# Reading an antibody interface on a DUF1476 protein

The surface this binder covers is mostly helical, with exposed hydrophobic side chains lying among charged ones and a short loop between helices. It belongs to a DUF1476 domain-containing protein from Hyphomicrobiales, and the binder is an antibody Fv.

Target sequence: MSTFDQREESFEKRFAHDEERQFRAEARRNKLLGLWAAEKLGKSEAEARAYADGLVAAEVNADASERVFLRVKQDFAAKGIDQSDHQIRRTMEELLAQAIQEISAGI

Starting design: VH: QVQLVQSGAEVKKPGASVKVSCKASGYSFKYRPIHWVRQAPGQGLEWMGYIFPYFDVTKYNEKFKGKATMTSDTSASTAYMELSSLRSDDTAVYYCARYGYFSSYLAYWGQGTTVTVSS VL: DIVMTQSPSTLSASVGDRVTITCKASQSIYSFLAWYQQKPGKAPKLLISDANSLQSGVPSRFSGSGSGTEFTLTISSLQPDDFATYFCQQYFSSVYTFGQGTKLEIK

In silico complex, binder last:
């Protein structure tokens, strides 16, 4: 196995043993963000669930927060929703805190 | 190390079904989606969809809705893709793939499964 | 769906040549673009992520550039091992799409 393969394996091993709790928190944050955004986009309950599932499935990788932010920002701009970058990012932070609390409470 | 090992080549008649497997190792299977990608002979790559085991969520490319069914067995760390009502134009190599640690580009690929549909 | 259009479809070049392959997206994908190399009978191999980030073990003669809707893959001095088909792929959307491919033939 090459040095390149060993480095990739090291990152994957560390993630595989790390913080299921962090995975769950970020995934739940993305679900909550999707529901929040879908409400502002005027989606029905079924459409909102599908929208949120798409954000959750986008990824829970090291760089996923920026991609999720850009996705919501793009969708808001397309529909003329007046939410600033700061408002979206603040909501993401608040929803991460909420997700962590819910996971700690067994919800 | 992340590995994706697929089931062997299949030869089928039109109208049959086939179920391709993708056994994953080297990571916690349920916390990453498995994507499926098709390549017809001499053609480009077509994304078919993914299954995300932890959420029990599937996403299909609209082209393959009704043709493909994606499932997984978390206890066996294995994803499946079933193709129904096979036609000759379903002849292709089918790949499973997983995204990378840092972002969702497809970093890890199975060796591919050739499905041949002929009378 | 985000349409990815590659050009050219086939490219013939000699060892030592500089070659450029382009990829256009039907809407902004920011920098969420990957380049893959595929040799006959083999699975695709990731070369470049995030439009311009070389994967470990990929020779430095490969480079990527672009953002938004227009991207390029450049091989600065073509080698015999570079004979392959190249694909771009966007991963900004949860619905992934590939370019149609560019077959690089060595004269």
């Amino acid at each position: 196995m090459s040095t390149f393969d060993q480095r990739e394996e090291s990152f994957e091993k560390r993630f595989a043993h790390d913080e299921e709790r962090q995975f769950r928190a970020e995934a739940r944050r993305n679900k909550l963000l999707g529901l929040w955004a879908a409400e502002k986009l005027g989606k029905s309950e079924a459409e909102a669930r599908a929208y949120a599932d798409g954000l959750v499935a986008a990824e829970v990788n090291a760089d996923a927060s920026e991609r999720v932010f850009l996705r919501v920002k793009q969708d808001f701009a397309a529909k003329g929703i007046d939410q600033s970058d700061h408002q979206i990012r603040r909501t993401m932070e608040e929803l991460l805190a909420q997700a962590i609390q819910e996971i700690s409470a067994g919800i | 190390q992340v590995q994706l090992v697929q089931s062997g080549a299949e030869v089928k008649k039109p109208g049959a079904s086939v179920k391709v497997s993708c056994k994953a190792s080297g990571y916690s299977f349920k916390y990453r989606p498995i994507h499926w990608v098709r390549q017809a002979p001499g053609q480009g790559l077509e994304w078919m969809g993914y299954i995300f085991p932890y959420f029990d969520v599937t996403k299909y490319n609209e082209k393959f809705k009704g043709k493909a069914t994606m499932t997984s067995d978390t206890s066996a760390s294995t994803a499946y893709m079933e193709l129904s009502s096979l036609r000759s134009d379903d002849t292709a190599v089918y790949y499973c793939a997983r995204y990378g640690y840092f972002s969702s580009y497809l970093a890890y690929w199975g060796q591919g499964t050739t499905v041949t549909v002929s009378s | 769906d985000i349409v990815m259009t590659q050009s050219p479809s086939t490219l013939s070049a000699s060892v030592g040549d500089r070659v450029t392959i382009t990829c256009k997206a039907s809407q902004s994908i920011y920098s969420f673009l990957a380049w893959y190399q595929q040799k006959p009978g083999k699975a695709p191999k990731l070369l470049i992520s995030d439009a311009n980030s070389l994967q470990s073990g990929v020779p430095s003669r490969f480079s990527g550039s672009g953002s938004g809707t227009e991207f390029t893959l450049t091989i600065s001095s073509l080698q015999p091992d570079d004979f392959a088909t190249y694909f771009c792929q966007q991963y900004f959307s949860s619905v992934y799409t590939f370019g149609q491919g560019t077959k690089l033939e060595i004269k």

Binder residues carry HC or LC, for heavy or light chain, and residues with no prefix are the target's. Numbering is sequential along each chain and follows no antibody scheme. All structures and changes in binding here come from computation, not experiment. Each variant is built on the working design, the best one so far, and compared with it.

## The HC CDR3 loop and the aromatics around it

Does HC Y101V make the binder–target association less stable? No, predicted stability is about the same. Tyrosine rests against target F11 and F15, while the smaller valine meets E8, F11 and E12, and neighboring HC F102 loses its contact with F11. One set of contacts seems to substitute for the other, and the starting design stays in place.

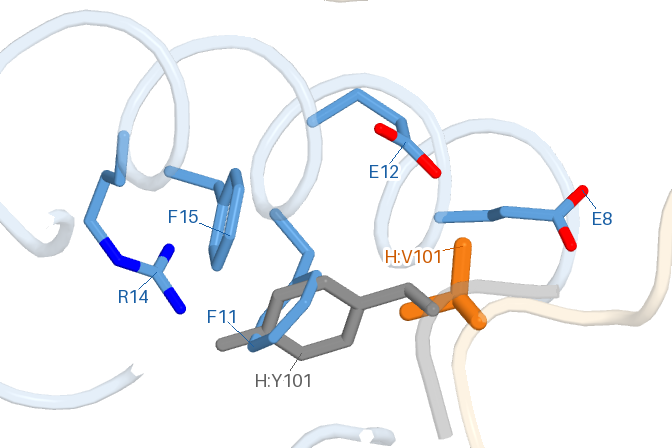
HC Y101V near target E8, F11, E12 and F15, with the old side chain gray, the new one orange and target residues blue. Throughout, dashed lines are the polar contacts of just the one model drawn; only those that persist from model to model count as bonds in the text.

Suppose LC Y30I/F92E is introduced: what happens to binding? Predicted binding decreases sharply. LC Y30 in CDR1 lies against L70, and LC F92 in CDR3 covers L70, R71 and Q74 while its backbone hydrogen-bonds to R67. The variant cannot be placed reliably on the target. Removing two rings and putting a charge near a leucine is plausibly costly, but neither substitution can be blamed alone.

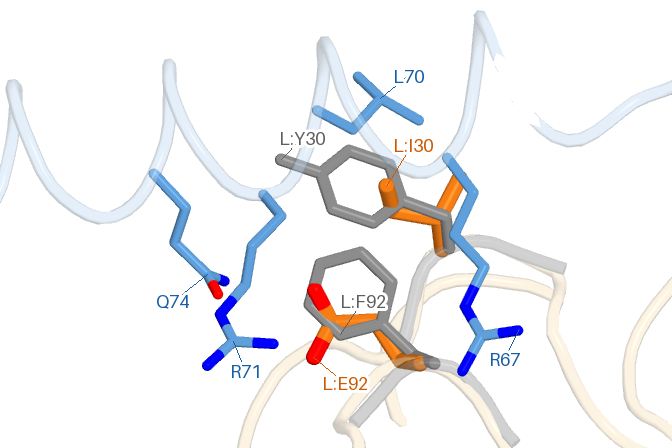
LC Y30I/F92E laid onto the earlier design's pose, with target R67, L70, R71 and Q74.

How does HC Y101T stack up against the working design? It is ahead in predicted binding. Threonine trades the ring's contacts with F11 and F15 for E8, F11 and E12, as valine does, and also hydrogen-bonds to E12. Since the two side chains are similar in shape, the hydroxyl probably makes the difference. The gain comes despite lost contacts between HC Y99 and N61, HC Y108 and E8, and LC S56 and F4. HC T101 joins the working design.

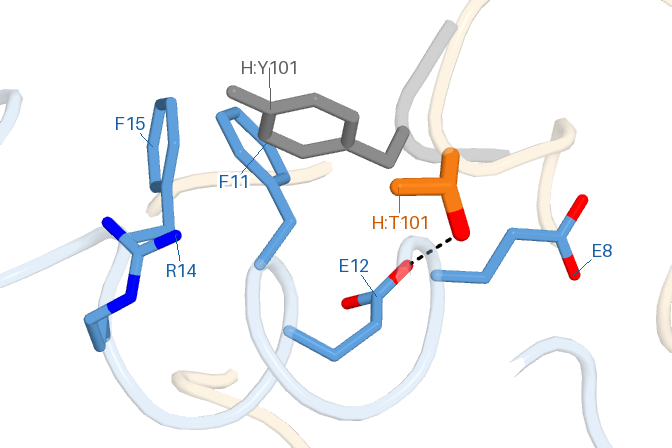
HC Y101T beside target E8, F11, E12 and F15.

## The CDR1 loops and LC CDR3

Tighter or looser binding after HC Y27K/LC F92N? Much looser, by prediction. HC Y27 only grazes E12, whereas LC F92 lies across R67, L70, R71 and Q74. No dependable complex emerges for the variant. Losing the more engaged ring is a reasonable suspect, though the pairing leaves that unproven.

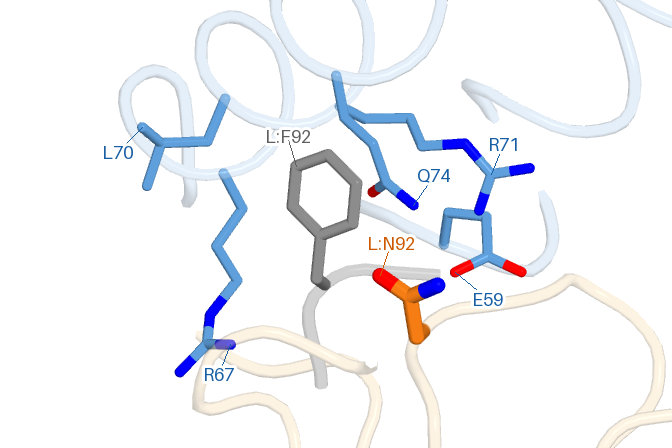
The LC F92N substitution with target R67, L70, R71 and Q74.

Does HC S28R destabilize the association? No, computed stability hardly changes. This CDR1 serine just brushes E12, while arginine reaches F15, lying against it and hydrogen-bonding to its backbone. The cost of ordering a long, flexible side chain may cancel the benefit, and serine stays.

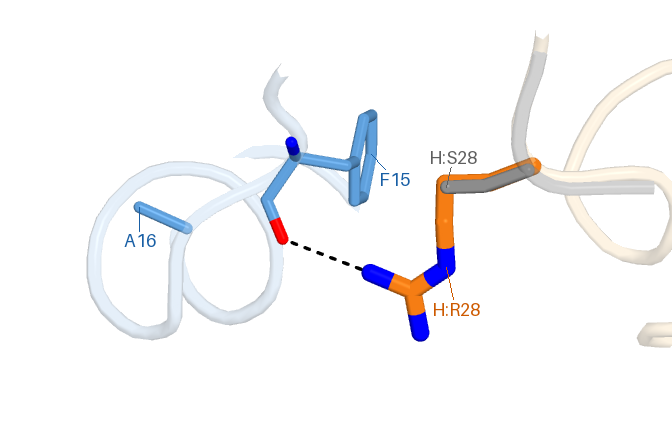
HC S28R next to target F15 and A16.

If LC F92L is introduced alone, what happens to binding? It is predicted to fall steeply. Phenylalanine spans R67, L70, R71 and Q74, and with leucine no convincing bound arrangement is found. Hydrophobicity alone appears insufficient here. A broad, flat ring probably fits better over L70 and the long side chains around it.

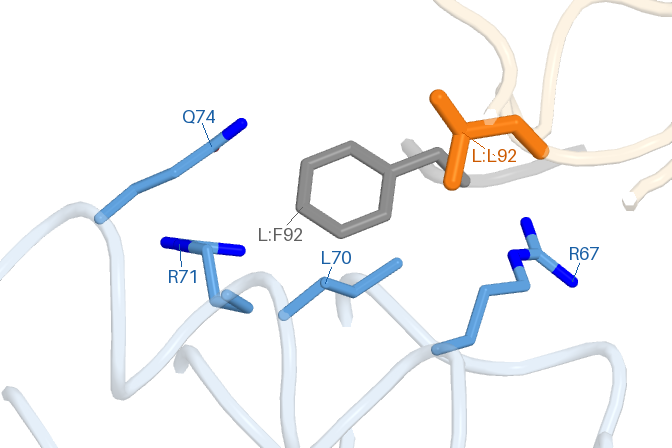
LC F92L among target R67, L70, R71 and Q74.

## Both CDR3 loops and the target loop

How does HC F102Y/LC Y91F compare with the working design? It is roughly level in predicted binding and is not kept. HC F102 touches R7, E8 and F11, and tyrosine retains E8 and F11. LC Y91 bonds to R67 through its backbone, as does phenylalanine, so that interaction has no need of the hydroxyl.

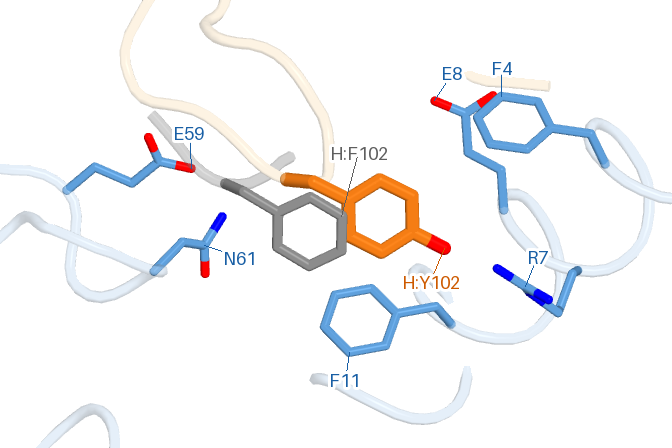
The HC F102Y substitution with target R7, E8 and F11.

Is binding tighter or looser after HC Y99F/S104Q? The prediction is far looser. In the working design, HC Y99 leans on A58, and HC S104 hydrogen-bonds to R67 and the backbone of A58. The variant has no trustworthy placement, so the contacts cannot show whether the missing tyrosine hydroxyl, the larger glutamine or both are responsible.

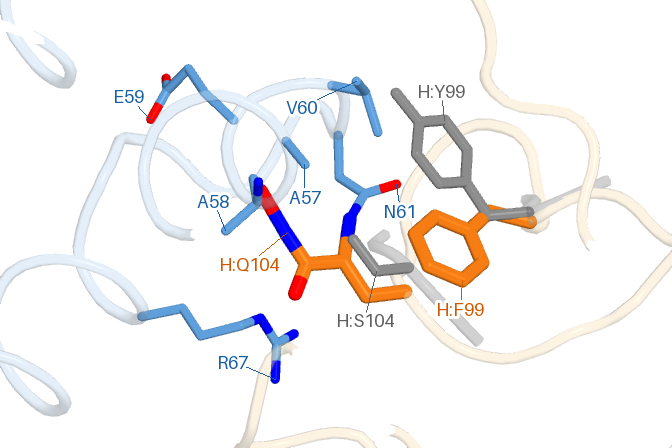
HC Y99F/S104Q near target A58, V60, N61 and R67.

Does HC F102R make the complex less stable? No, modelled stability is much the same. The ring's packing against R7, E8 and F11 gives way to glancing contact with N61, A62 and D63. This suggests that the packing contributes little, although the working design keeps its phenylalanine.

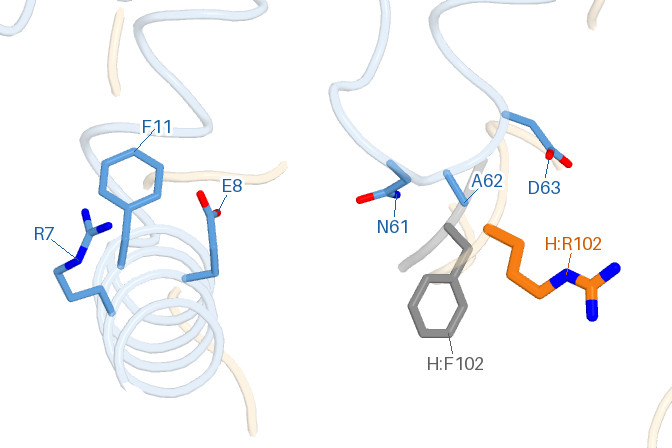
HC F102R with target R7, E8, F11, N61, A62 and D63.

What happens to binding when LC S94G goes in? Predicted binding stays put. Serine sits against G54, whereas glycine scarcely reaches R71, and LC F92 regains a backbone hydrogen bond to R67. These small shifts may offset each other, and the substitution is left behind.

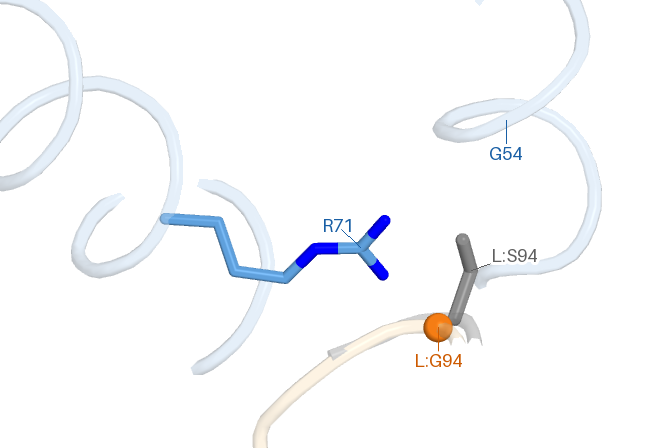
LC S94G with target G54 and R71.

Where does HC T101N stand against the working design? It falls behind in predicted binding. Threonine's packing against E8, F11 and E12 disappears along with its bond to E12, leaving asparagine in faint contact with N61. Polarity alone seems not to be enough: threonine probably benefits from holding a hydroxyl on a compact, branched frame.

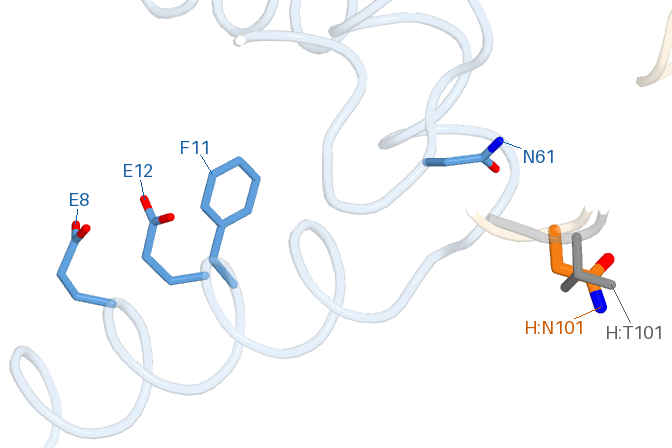
HC T101N with target E8, F11, E12 and N61.

Tighter or looser after HC S104K? Binding is predicted to be much tighter. Serine bonds to R67 and the A58 backbone, while lysine bonds to the backbones of A58 and V60 and lies along A62 and R67. Elsewhere, HC Y31 gains a backbone hydrogen bond to N61, HC R32 meets N61 and HC F55 meets A57, while HC Y54 loses touch with R24.

Lysine's amino group is a good partner for backbone carbonyls, which apparently outweighs having the positive charge of R67 close by. HC K104 is carried forward with HC T101.

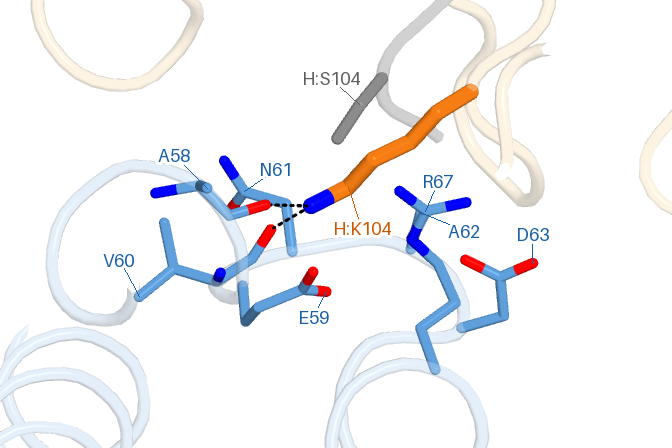
HC S104K beside target A58, V60, N61, A62 and R67.

## HC CDR2 and its neighbors

Does HC V57W/G100W make the association less stable? Yes, far less stable in the prediction. HC V57 in CDR2 and HC G100 in CDR3 make only marginal contact, with A57 and A62 respectively, and the variant finds no well-defined position on the target. Two bulky rings may crowd the interface, or the loop may need glycine's flexibility, but the effects cannot be separated.

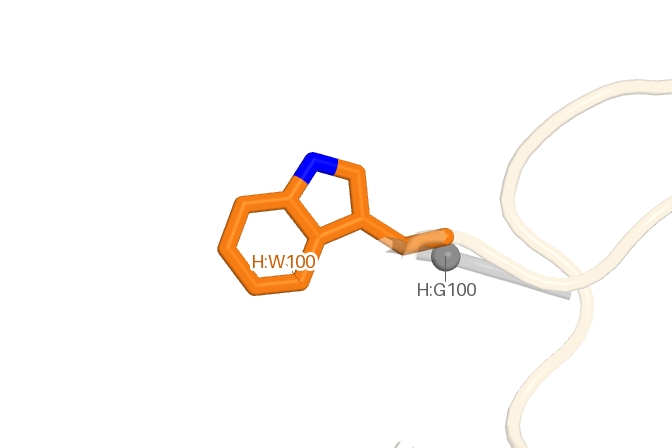
The HC G100W substitution laid onto the earlier design's pose, with no target residue close enough to be drawn.

Suppose HC F55W is introduced: how does binding respond? Computed binding drops greatly. Phenylalanine nestles among F23, A27, V56, A57 and V60, a wholly nonpolar patch, and tryptophan yields no reliable complex. The likely reading is that the patch fits a single ring closely and cannot accommodate the larger indole.

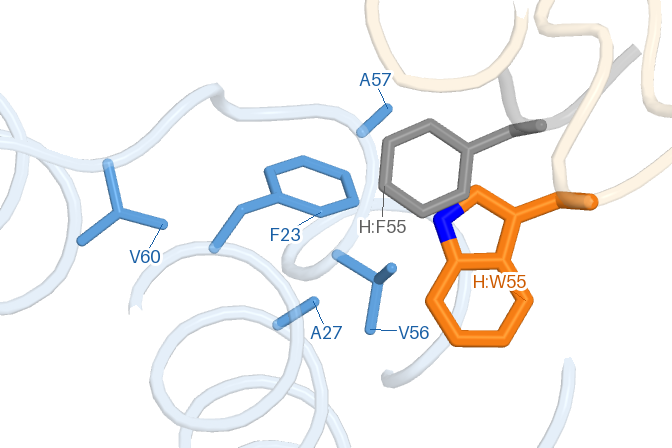
HC F55W among target F23, A27, V56, A57 and V60.

## Around target D63 and Q74

How does HC F102V/LC Q27H measure up to the working design? It is far behind in predicted binding. HC F102 by now only skims A62 and D63, while LC Q27 in CDR1 hydrogen-bonds to Q74. The variant's placement is uncertain, and these modest contacts do not readily explain so large a loss.

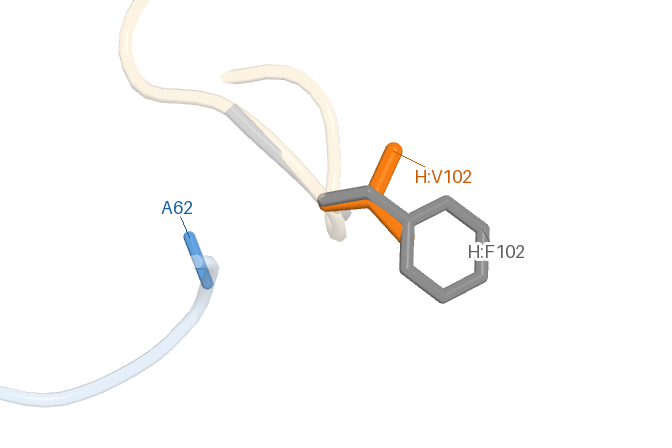
The HC F102V substitution laid onto the earlier design's pose, near target A62.

Tighter or looser binding after HC Y105A/LC D50K? Tighter, as modelled. Neither original residue touches the target consistently, nor does the new alanine in HC CDR3, and the lysine in LC CDR2 only brushes D63. HC K104 exchanges its bond to the A58 backbone for one to the A62 backbone, while LC Q27 and LC S28 lose hydrogen bonds to Q74.

Turning a negative charge positive near acidic D63 may help, and alanine may let its loop settle differently, but neither is tested alone. Both substitutions enter the working design.

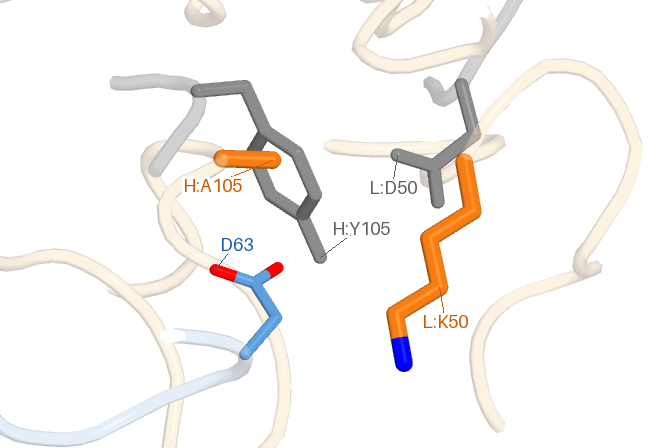
HC Y105A/LC D50K with target D63.

## HC CDR1 and the helix bearing target F23

Does HC Y31V lower the stability of the association? Yes, predicted stability falls a long way. Tyrosine lies against E20 and F23 and hydrogen-bonds to E20. Valine touches both, adds E19 and keeps the backbone bond to N61, but its side chain cannot bond to E20.

Contacts also vanish between HC F52 and A57, HC F55 and A27, and HC K104 and A62. New hydrogen bonds from the HC S28 backbone to E19 and from LC Y30 to Q74 do not appear to compensate. Tyrosine may help seat the neighboring loops, and it is retained.

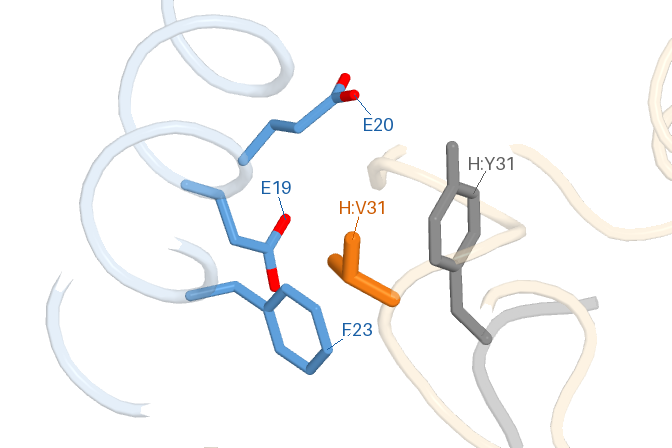
HC Y31V beside target E19, E20 and F23.

## The interface as a whole

The best design overall carries HC Y101T/S104K/Y105A and LC D50K. It is predicted to bind far better than the starting design, and its interface is modelled with confidence.

Final design: VH: QVQLVQSGAEVKKPGASVKVSCKASGYSFKYRPIHWVRQAPGQGLEWMGYIFPYFDVTKYNEKFKGKATMTSDTSASTAYMELSSLRSDDTAVYYCARYGTFSKALAYWGQGTTVTVSS VL: DIVMTQSPSTLSASVGDRVTITCKASQSIYSFLAWYQQKPGKAPKLLISKANSLQSGVPSRFSGSGSGTEFTLTISSLQPDDFATYFCQQYFSSVYTFGQGTKLEIK

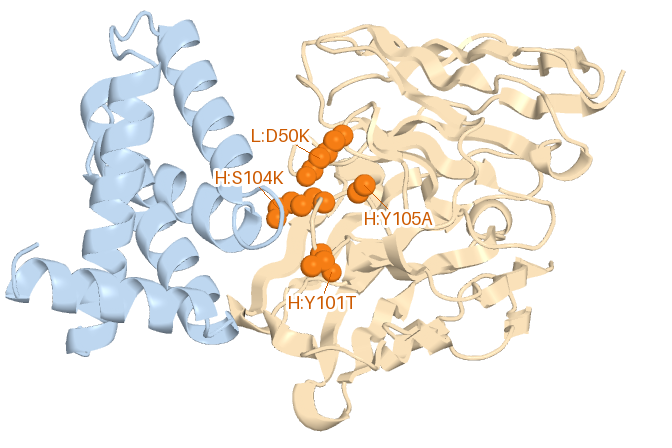
The whole final complex, with the target pale blue, the binder pale orange and side chains that differ from the start as orange spheres.

What does this target want from a binder? The predictions favor aromatic side chains on two helical patches. On one, HC Y31, HC F52, HC Y54 and HC F55 gather around F23, with tyrosine at HC 31 bonding to E20 and phenylalanine at HC 55 fitting among the nonpolar residues. On the other, LC Y30, LC F32 and LC F92 cover R67, L70 and Q74, and the LC CDR3 backbone bonds to R67.

Between these patches, the predictions favor hydrogen bonds to the target loop: lysine at HC 104 for the backbone of V60 and A62, and HC Y31, HC R32 and HC Y99 for N61. Alanine at HC 105 and lysine at LC 50 are favored as a pair. Threonine is the best residue tried at HC 101, although its bond to E12 is not among the final design's main contacts.

The predictions argue most clearly against replacing the ring at HC 31 or LC 92 with a smaller aliphatic side chain, and against enlarging the one at HC 55. They also disfavor the pairs HC V57W/G100W, HC Y99F/S104Q and HC F102V/LC Q27H, without showing which member of each to avoid.